The target is a carboxypeptidase regulatory-like domain-containing protein from an Alphaproteobacteria bacterium.

Target sequence: MKFWYLAVAAIALGTAIGFAWPAAADPLPMDSPVTLNGVDTVCTGIGSAQDDPRWKSYPVRVEFSNGGSQYLAGAHVKLRSGATEIASFDCSGSWVLFRLKPGTYTIGATLTEQQTSGERSATFSPPASGQKRVVIQFPLPPNR

Starting minibinder sequence: DEELRRRFREAQERFRYYLRLIKERIEIEEDPERRERLRKYVRYGYREFGFNPDGLPFVSRAQLEVLERFVKELEEELRRAQ

The two are predicted to dock like this:
């Protein structure tokens, strides 16, 4: 008799949490401030725009570079506070500027149109005054 | 893909040419404000692309557009120096 053997009611509540490559977000306009969930944000950093005096007032400057001294352009960016994603966007420039309240944040970046670089990230806190550079380096071959 | 690589090579050649002209103009420019502006463009090129344009890290549409935009800035700055 097999009655007592049928008590296998497996409730598989397992949700496959797959993180596929993020869908393309709307690219930010270059050199033009926007507000994303209450955060003033700028995608910039190309050529003479590096010296635009408007950028000096931003407490945080995220830079994308290789392992040397060269800037890279074109990243998908995610900004988080703890588990909360504050902003997600594409930037075609080499810099992202943020005006952030005090706290600890994580920035993640993935090169757009790059096959194997993977996501790179950094954790930072905005300074009380001045501008902090947050450099995201992608391990690319050295410029020779 | 093939077109992106061709455009990148053309932009690299123009970048090298115009950056060299900027450096030569710095040596003879008598206006200190213009001379300093020309020196800034050399620093921008170094920070963006290094001084070996054949060794740029990779080709993408975003990097090509940045390079082409910068080449246009160099050309316009050279024209103003006349």
């Amino acid at each position: 008799m097999k009655f007592w053997y049928l008590a296998v009611a497996a409730i598989a509540l397992g949700t496959a949490i797959g993180f596929a490559w993020p869908a393309a977000a709307d690219p930010l306009p270059m050199d033009s401030p926007v507000t994303l969930n209450g955060v003033d944000t700028v995608c910039t950093g190309i050529g003479s725009a590096q010296d635009d005096p408007r950028w000096k007032s931003y407490p945080v400057r995220v830079e994308f570079s290789n392992g040397g001294s060269q800037y890279l352009a074109g990243a998908h960016v995610k900004l988080r506070s703890g588990a909360t994603e504050i902003a997600s966007f594409d930037c075609s420039g080499s810099w992202v500027l943020f005006r952030l309240k005090p706290g600890t944040y994580t920035i993640g970046a993935t090169l757009t149109e790059q096959q194997t670089s993977g996501e790179r990230s950094a954790t930072f806190s905005p300074p009380a005054s001045g501008q902090k550079r947050v450099v995201i380096q992608f391990p690319l071959p050295p410029n020779r | 893909d093939e077109e992106l690589r061709r455009r990148f090579r053309e932009a690299q050649e123009r970048f090298r040419y115009y950056l060299r002209l900027i450096k030569e103009r710095i040596e003879i420019e008598e206006d200190p404000e213009r001379r300093e502006r020309l020196r800034k463009y050399v620093r921008y090129g170094y920070r963006e692309f290094g001084f070996n344009p054949d060794g740029l890290p990779f080709v993408s549409r975003a990097q090509l557009e940045v390079l082409e935009r910068f080449v246009k800035e160099l050309e316009e700055e050279l024209r103003r120096a006349q």

Every structure and binding outcome described here is a computational prediction, not a measurement.

In the first round's Q12L+S60T variant, the predicted bond with the target is weaker than in the starting design. The binder's Gln12, in helix 1, has no lasting target contact, while its loop residue Ser60 rests against target Glu113. The variant cannot be placed reliably on the target, so there are no new contacts to explain the loss. The starting design remains the incumbent.

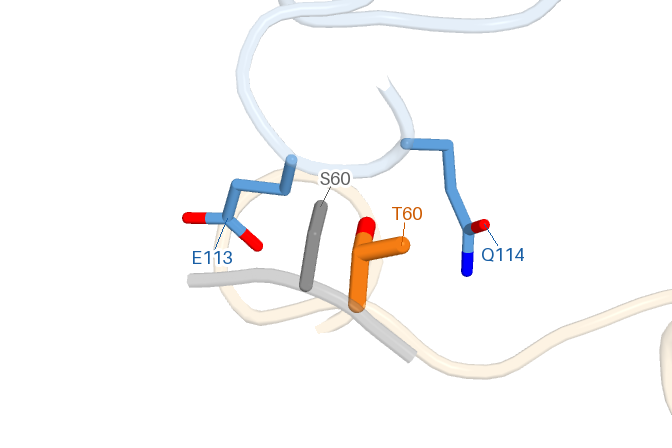
S60T near target Glu113 and Gln114, with the old side chain in gray, the new in orange and target residues in blue. These views use one predicted model apiece and draw its polar contacts as dashes; only those that persist from model to model count as bonds in the text.

Round 2 tries K40N+Y44I+N52P+F70H, and the predicted verdict is a loss. In the incumbent's helix 2, Lys40 forms a salt bridge with target Asp51, and Tyr44 hydrogen-bonds to Asp51 while lying across Gly47, Ser48 and Gln50. Binder Phe70, in helix 3, also covers target Gly47, whereas loop residue Asn52 only grazes the target. No dependable binding mode emerges. Removing both partners of Asp51 is a plausible cause, though the mutations cannot be judged separately.

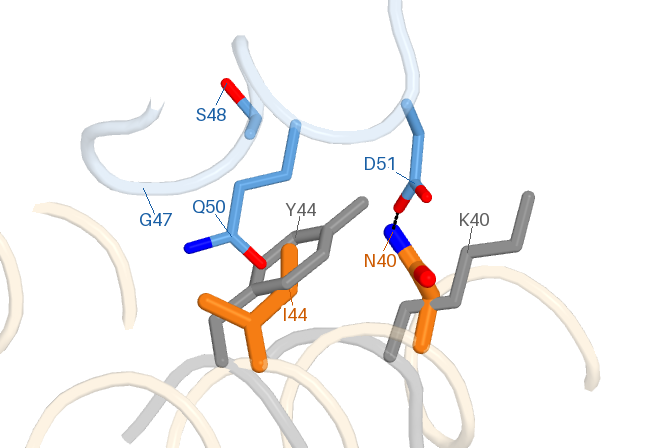
Y44I and K40N beside target Gly47, Ser48, Gln50 and Asp51.

With A11V+L56Y+F58Y+S60T in round 3, modelled binding rises. In the binder's loop, Leu56 only brushes the target, but Tyr56 hydrogen-bonds to target Gln70. Binder Phe58 sits against target Leu72, Leu111 and Leu140. Tyr58 keeps Leu72 and Leu111, extends to Gln114, Ser117, Phe138, Pro139 and Pro141, and hydrogen-bonds to the Pro139 backbone. Binder Thr60 meets Glu113 as serine did, and Val11 makes no steady contact. The tyrosines probably help by combining ring packing with a polar tip, although neither is tested alone. All four mutations carry forward.

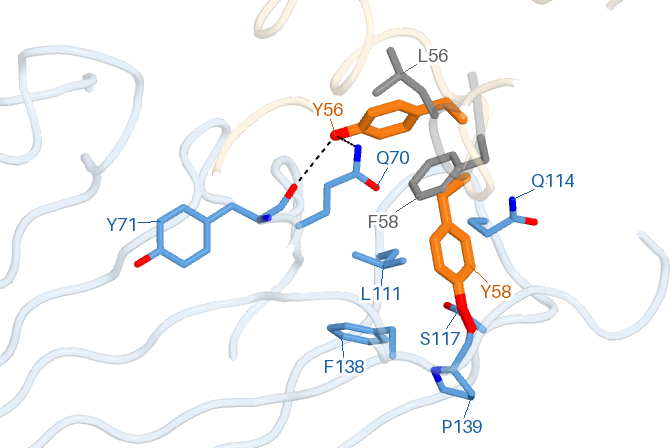
F58Y and L56Y with target Gln70, Tyr71, Leu111, Gln114, Ser117, Phe138 and Pro139.

Round 4's Q63N, compared with the incumbent, produces looser predicted binding. Both glutamine and asparagine at this helix 3 position hydrogen-bond to the backbone of target Ala73, but binder Pro57 loses its packing on target Leu140. The shorter side chain may keep its bond only by shifting the neighbouring loop. Gln63 stays.

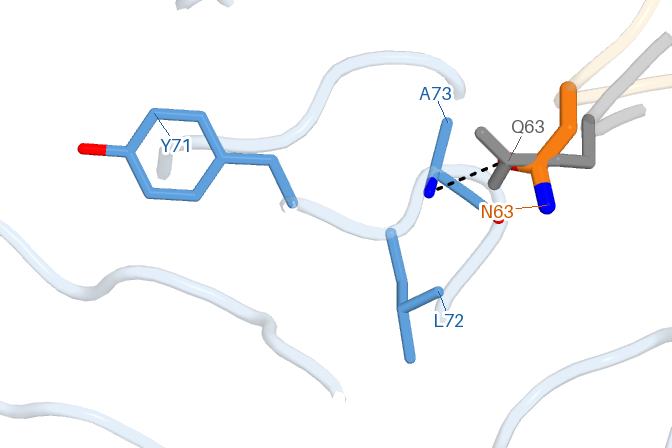
Q63N beside target Tyr71, Leu72 and Ala73.

Round 5's R47Q+E48H variant, modelled with the target, appears to be a much stronger binder. In helix 2, Gln47 preserves arginine's packing and backbone-to-backbone hydrogen bond with target Tyr71, and adds a hydrogen bond to Gln50. Binder His48 preserves glutamate's bonds to the target's Gly47 backbone and Gln70, and adds packing on Ile46, which binder Arg69 now also touches. The neutral glutamine may ease repulsion too, since Arg47 lies near target Arg133 in the starting model. The pair shares the credit and enters the incumbent.

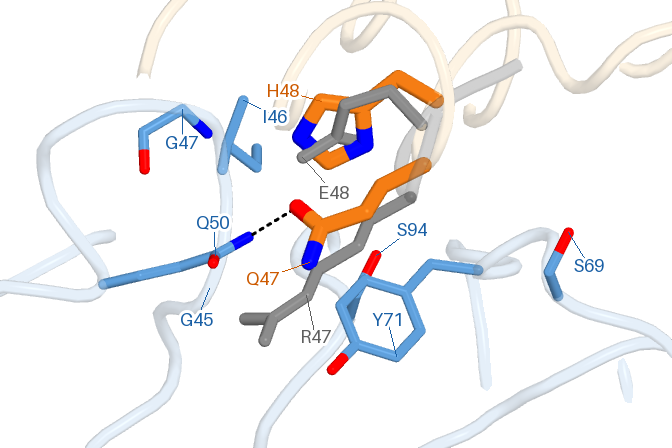
E48H and R47Q among target Gly45, Ile46, Gly47, Gln50, Ser69, Tyr71 and Ser94.

After Y41K+Q47R in round 6, the binder is expected to hold the target far more loosely than the incumbent does, and its position becomes uncertain. Binder Tyr41 has only a glancing contact with target Ser48, while Gln47 engages Gln50 and Tyr71. Adding positive charge to helix 2 may be unfavorable, but earlier designs dock with Arg47, so arginine by itself need not prevent a complex. Both mutations are dropped.

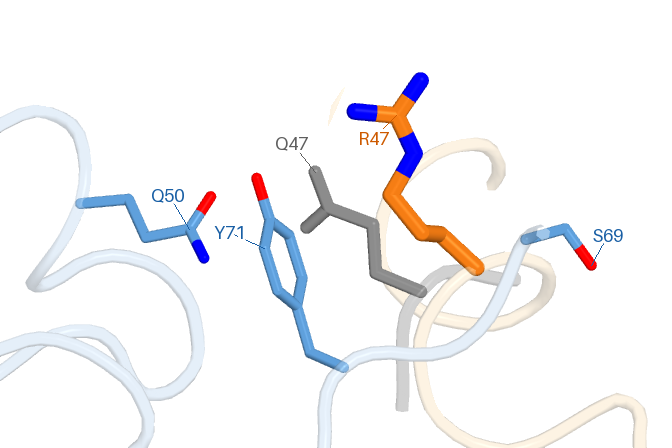
Q47R beside target Gln50, Ser69 and Tyr71.

In round 7's H48F variant, the predicted bond is far weaker than in the incumbent. Binder Phe48 packs against target Ile46, Tyr71 and Ser94, but the hydrogen bonds to the Gly47 backbone and Gln70 disappear, as does binder Tyr58's bond to Pro139. This single mutation is informative because broader packing fails to compensate. The site seems to need a ring that can also hydrogen-bond, and His48 is retained.

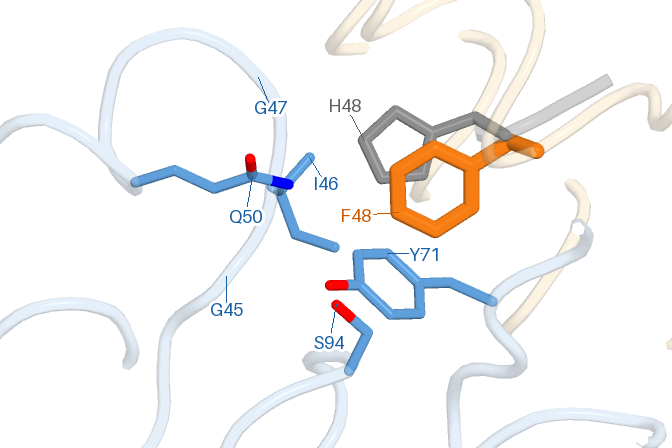
H48F with target Gly45, Ile46, Gly47, Gln50, Tyr71 and Ser94.

Round 8 tries H48F+E73T, and the computed verdict is a large loss. Binder Phe48 keeps its backbone bond to target Gln70 this time, but still cannot bond to Gly47. In helix 3, Glu73 hydrogen-bonds to target Ser48 and its backbone, whereas the shorter Thr73 makes no steady contact. Binder Arg69 also lets go of target Asp31 and Ile46. Since H48F is already very costly alone, threonine's share is unclear.

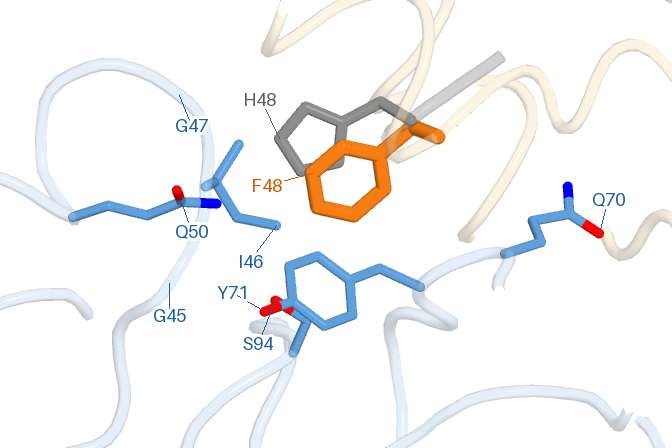
H48F with target Gly45, Ile46, Gly47, Gln50, Gln70, Tyr71 and Ser94.

With F15Y in round 9, binding rises according to the model. Neither phenylalanine nor tyrosine at this helix 1 position touches the target consistently, so the contacts do not explain the gain. An effect on the binder's own fold is possible. Tyr15 joins the incumbent.

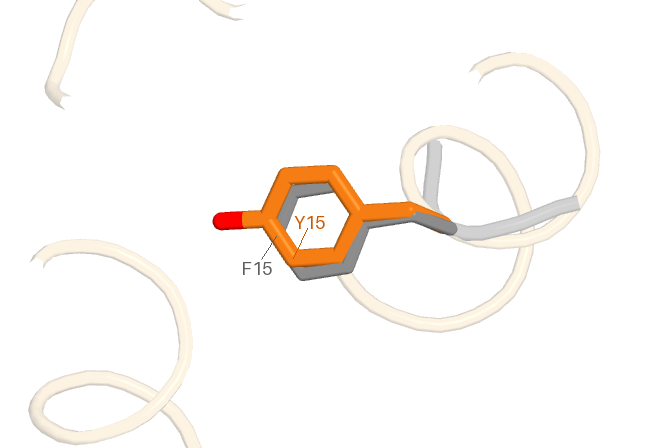
F15Y, with no target residue close enough to be drawn.

Round 10's Y44H+F70Y produces much looser predicted binding than the incumbent, with no trustworthy docked arrangement. Binder Tyr44 and Phe70 both lie over target Gly47, where the absence of a side chain lets rings approach closely. Histidine may be too short to reach Asp51 as Tyr44 does, or the new hydroxyl at position 70 may fit poorly. Neither mutation is kept.

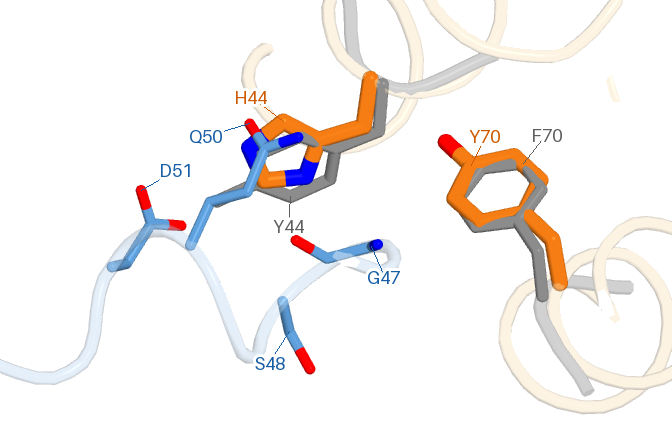
Y44H and F70Y beside target Gly47, Ser48, Gln50 and Asp51.

Round 11's Y44S+R69H variant looks like a far weaker binder in the prediction, which finds no convincing way to seat it. Serine has a hydroxyl but lacks the ring with which Tyr44 covers target Gly47, Ser48 and Gln50. In helix 3, histidine is shorter than Arg69 and mostly uncharged, making it a poor substitute in the salt bridge with target Asp31. Either change could account for the loss.

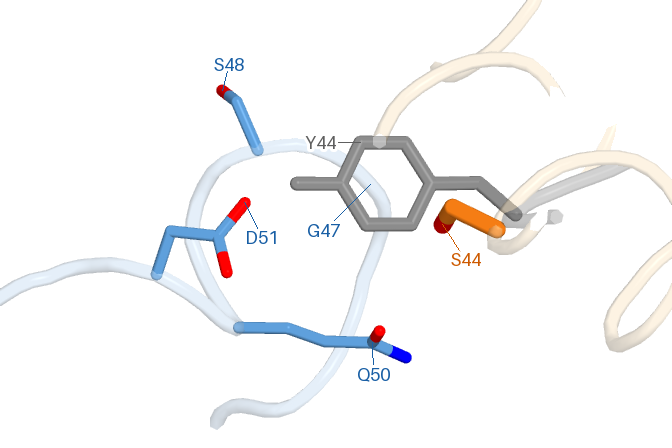
Y44S beside target Gly47, Ser48, Gln50 and Asp51.

After Y44L+A62K in round 12, the binder's modelled grip is much looser than the incumbent's. Binder Leu44 still packs on target Gly47 and Gln50, but gives up Ser48 and the hydrogen bond to Asp51, and Lys40's salt bridge to Asp51 goes too. In helix 3, Lys62 keeps alanine's backbone bond to target Glu113, adds packing on Gly74 and Glu113, and hydrogen-bonds to Ser92. These additions, and other new bonds nearby, apparently cannot offset releasing Asp51, although lysine could carry its own cost.

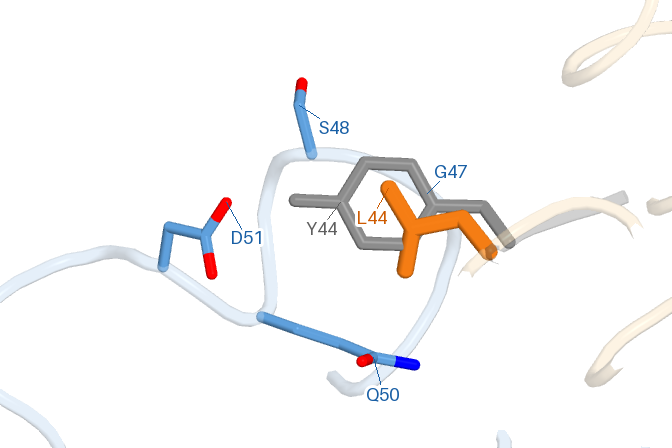
Y44L beside target Gly47, Ser48, Gln50 and Asp51.

In round 13's H48F+R61K variant, the computed bond is far weaker than in the incumbent. Binder Phe48 again trades its hydrogen bonds to target Gly47 and Gln70 for wider packing. At the start of helix 3, Lys61 retains arginine's bond to target Glu113, which uses the binder's backbone. H48F is probably enough to explain the result, so little is learned about lysine.

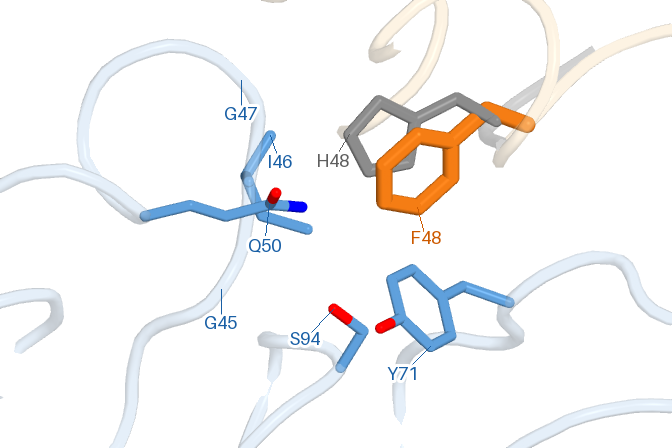
H48F among target Gly45, Ile46, Gly47, Gln50, Tyr71 and Ser94.

Round 14 tries Y44E+R61Y, and the predicted verdict is a heavy loss, with the complex left unresolved. Glutamate removes binder Tyr44's ring and would put a negative charge near target Asp51, a likely source of repulsion. Tyrosine at binder position 61 could in principle keep the backbone bond to target Glu113, but its effect cannot be separated out.

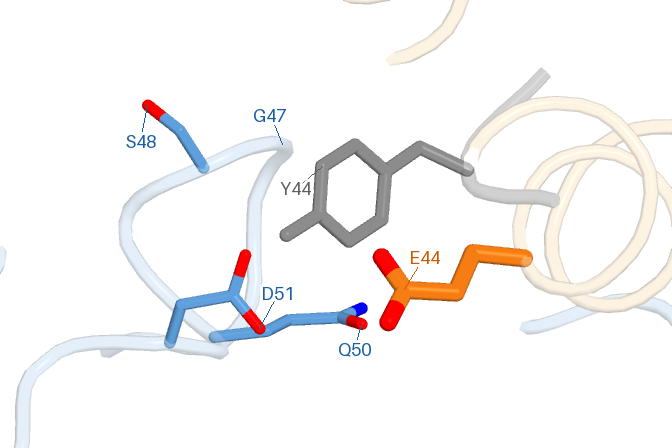
Y44E beside target Gly47, Ser48, Gln50 and Asp51.

With Q47E+Y58R in round 15, modelled binding drops sharply. Binder Glu47 reproduces glutamine's contacts with target Gln50 and Tyr71. In the incumbent, Tyr58 lies against target Leu72, Gln114, Leu140 and Pro141, but Arg58 engages only Gln114. Binder Lys40 also loses Asp51, and Arg69 leaves Ile46. A charged side chain probably suits the largely hydrophobic patch around position 58 poorly, though the new charge at 47 may contribute.

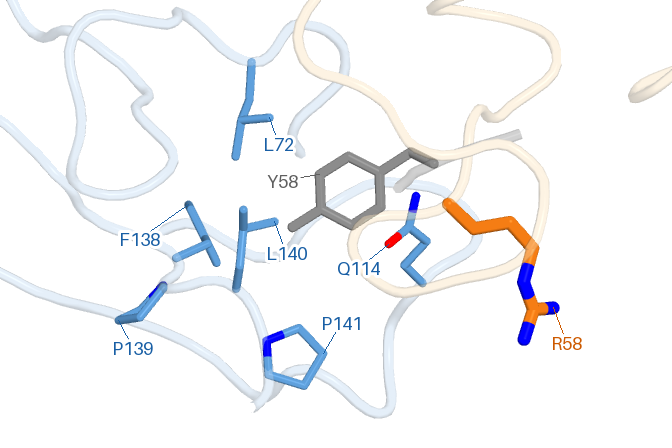
Y58R with target Leu72, Gln114, Phe138, Pro139, Leu140 and Pro141.

Round 16's V42L+V59N, compared with the incumbent, produces tighter predicted binding. Binder positions 42, in helix 2, and 59, in the loop, have no steady target contact before or after. Elsewhere, binder Gln63 gains a hydrogen bond to the target's Tyr71 backbone, and Tyr58 loses Pro141. That bond also appears in losing variants, so the contacts give no clear explanation. Both mutations are kept.

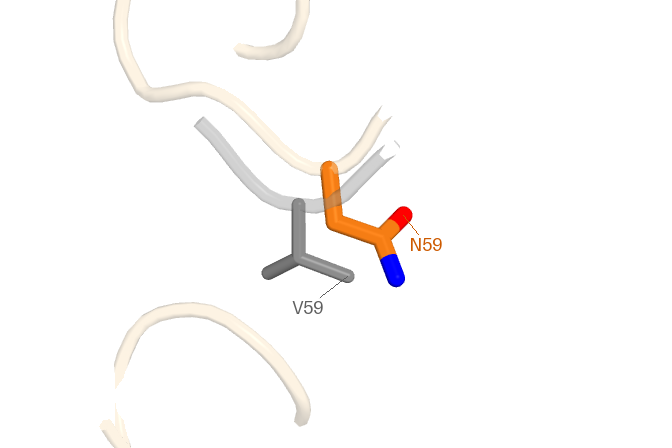
V59N, with no target residue near enough to be drawn.

The best design overall therefore carries A11V+F15Y+V42L+R47Q+E48H+L56Y+F58Y+V59N+S60T. It is predicted to bind far better than the starting design, and its interface is modelled with confidence.

Final sequence: DEELRRRFREVQERYRYYLRLIKERIEIEEDPERRERLRKYLRYGYQHFGFNPDGYPYNTRAQLEVLERFVKELEEELRRAQ

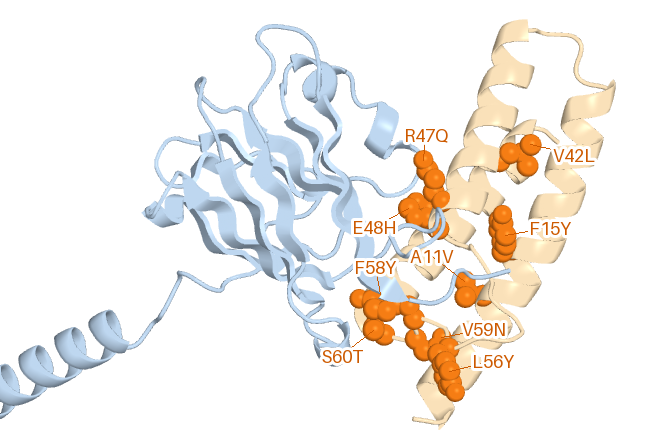
The final complex, with the target in pale blue, the binder in pale orange and side chains that differ from the start as orange spheres.

The predictions favor a binder whose helix 2 combines close packing with hydrogen bonds. They prefer tyrosine at position 44, covering target Gly47, Ser48 and Gln50 and bonding to Asp51, with positive Lys40 alongside. Every variant replacing Tyr44 fares worse, though each has other mutations too. Glutamine suits position 47, against target Gln50 and Tyr71. Histidine suits position 48, where it packs on Ile46 and bonds to the Gly47 backbone.

In the binder's loop, the models favor an aromatic residue at 58, with tyrosine lying on target Leu72, Leu111, Gln114 and Leu140. Thr60 and the backbone of residues 61 and 62 meet target Glu113. In helix 3, Gln63 outperforms asparagine and reaches the target's Tyr71 and Ala73 backbones. Hydrophobic Val66 and Phe70 cover target Ile46 and Gly47, while long, charged Arg69 and Glu73 engage Asp31 and Ser48, although these positions are not tested alone.

The predictions argue most clearly against phenylalanine at 48 and shortening Gln63. More tentatively, they disfavor abandoning target Asp51, placing an acid beside it, or putting charge at binder positions 47 and 58. Positions without target contacts also deserve attention, since Tyr15 and the Leu42 and Asn59 pair improve predicted binding.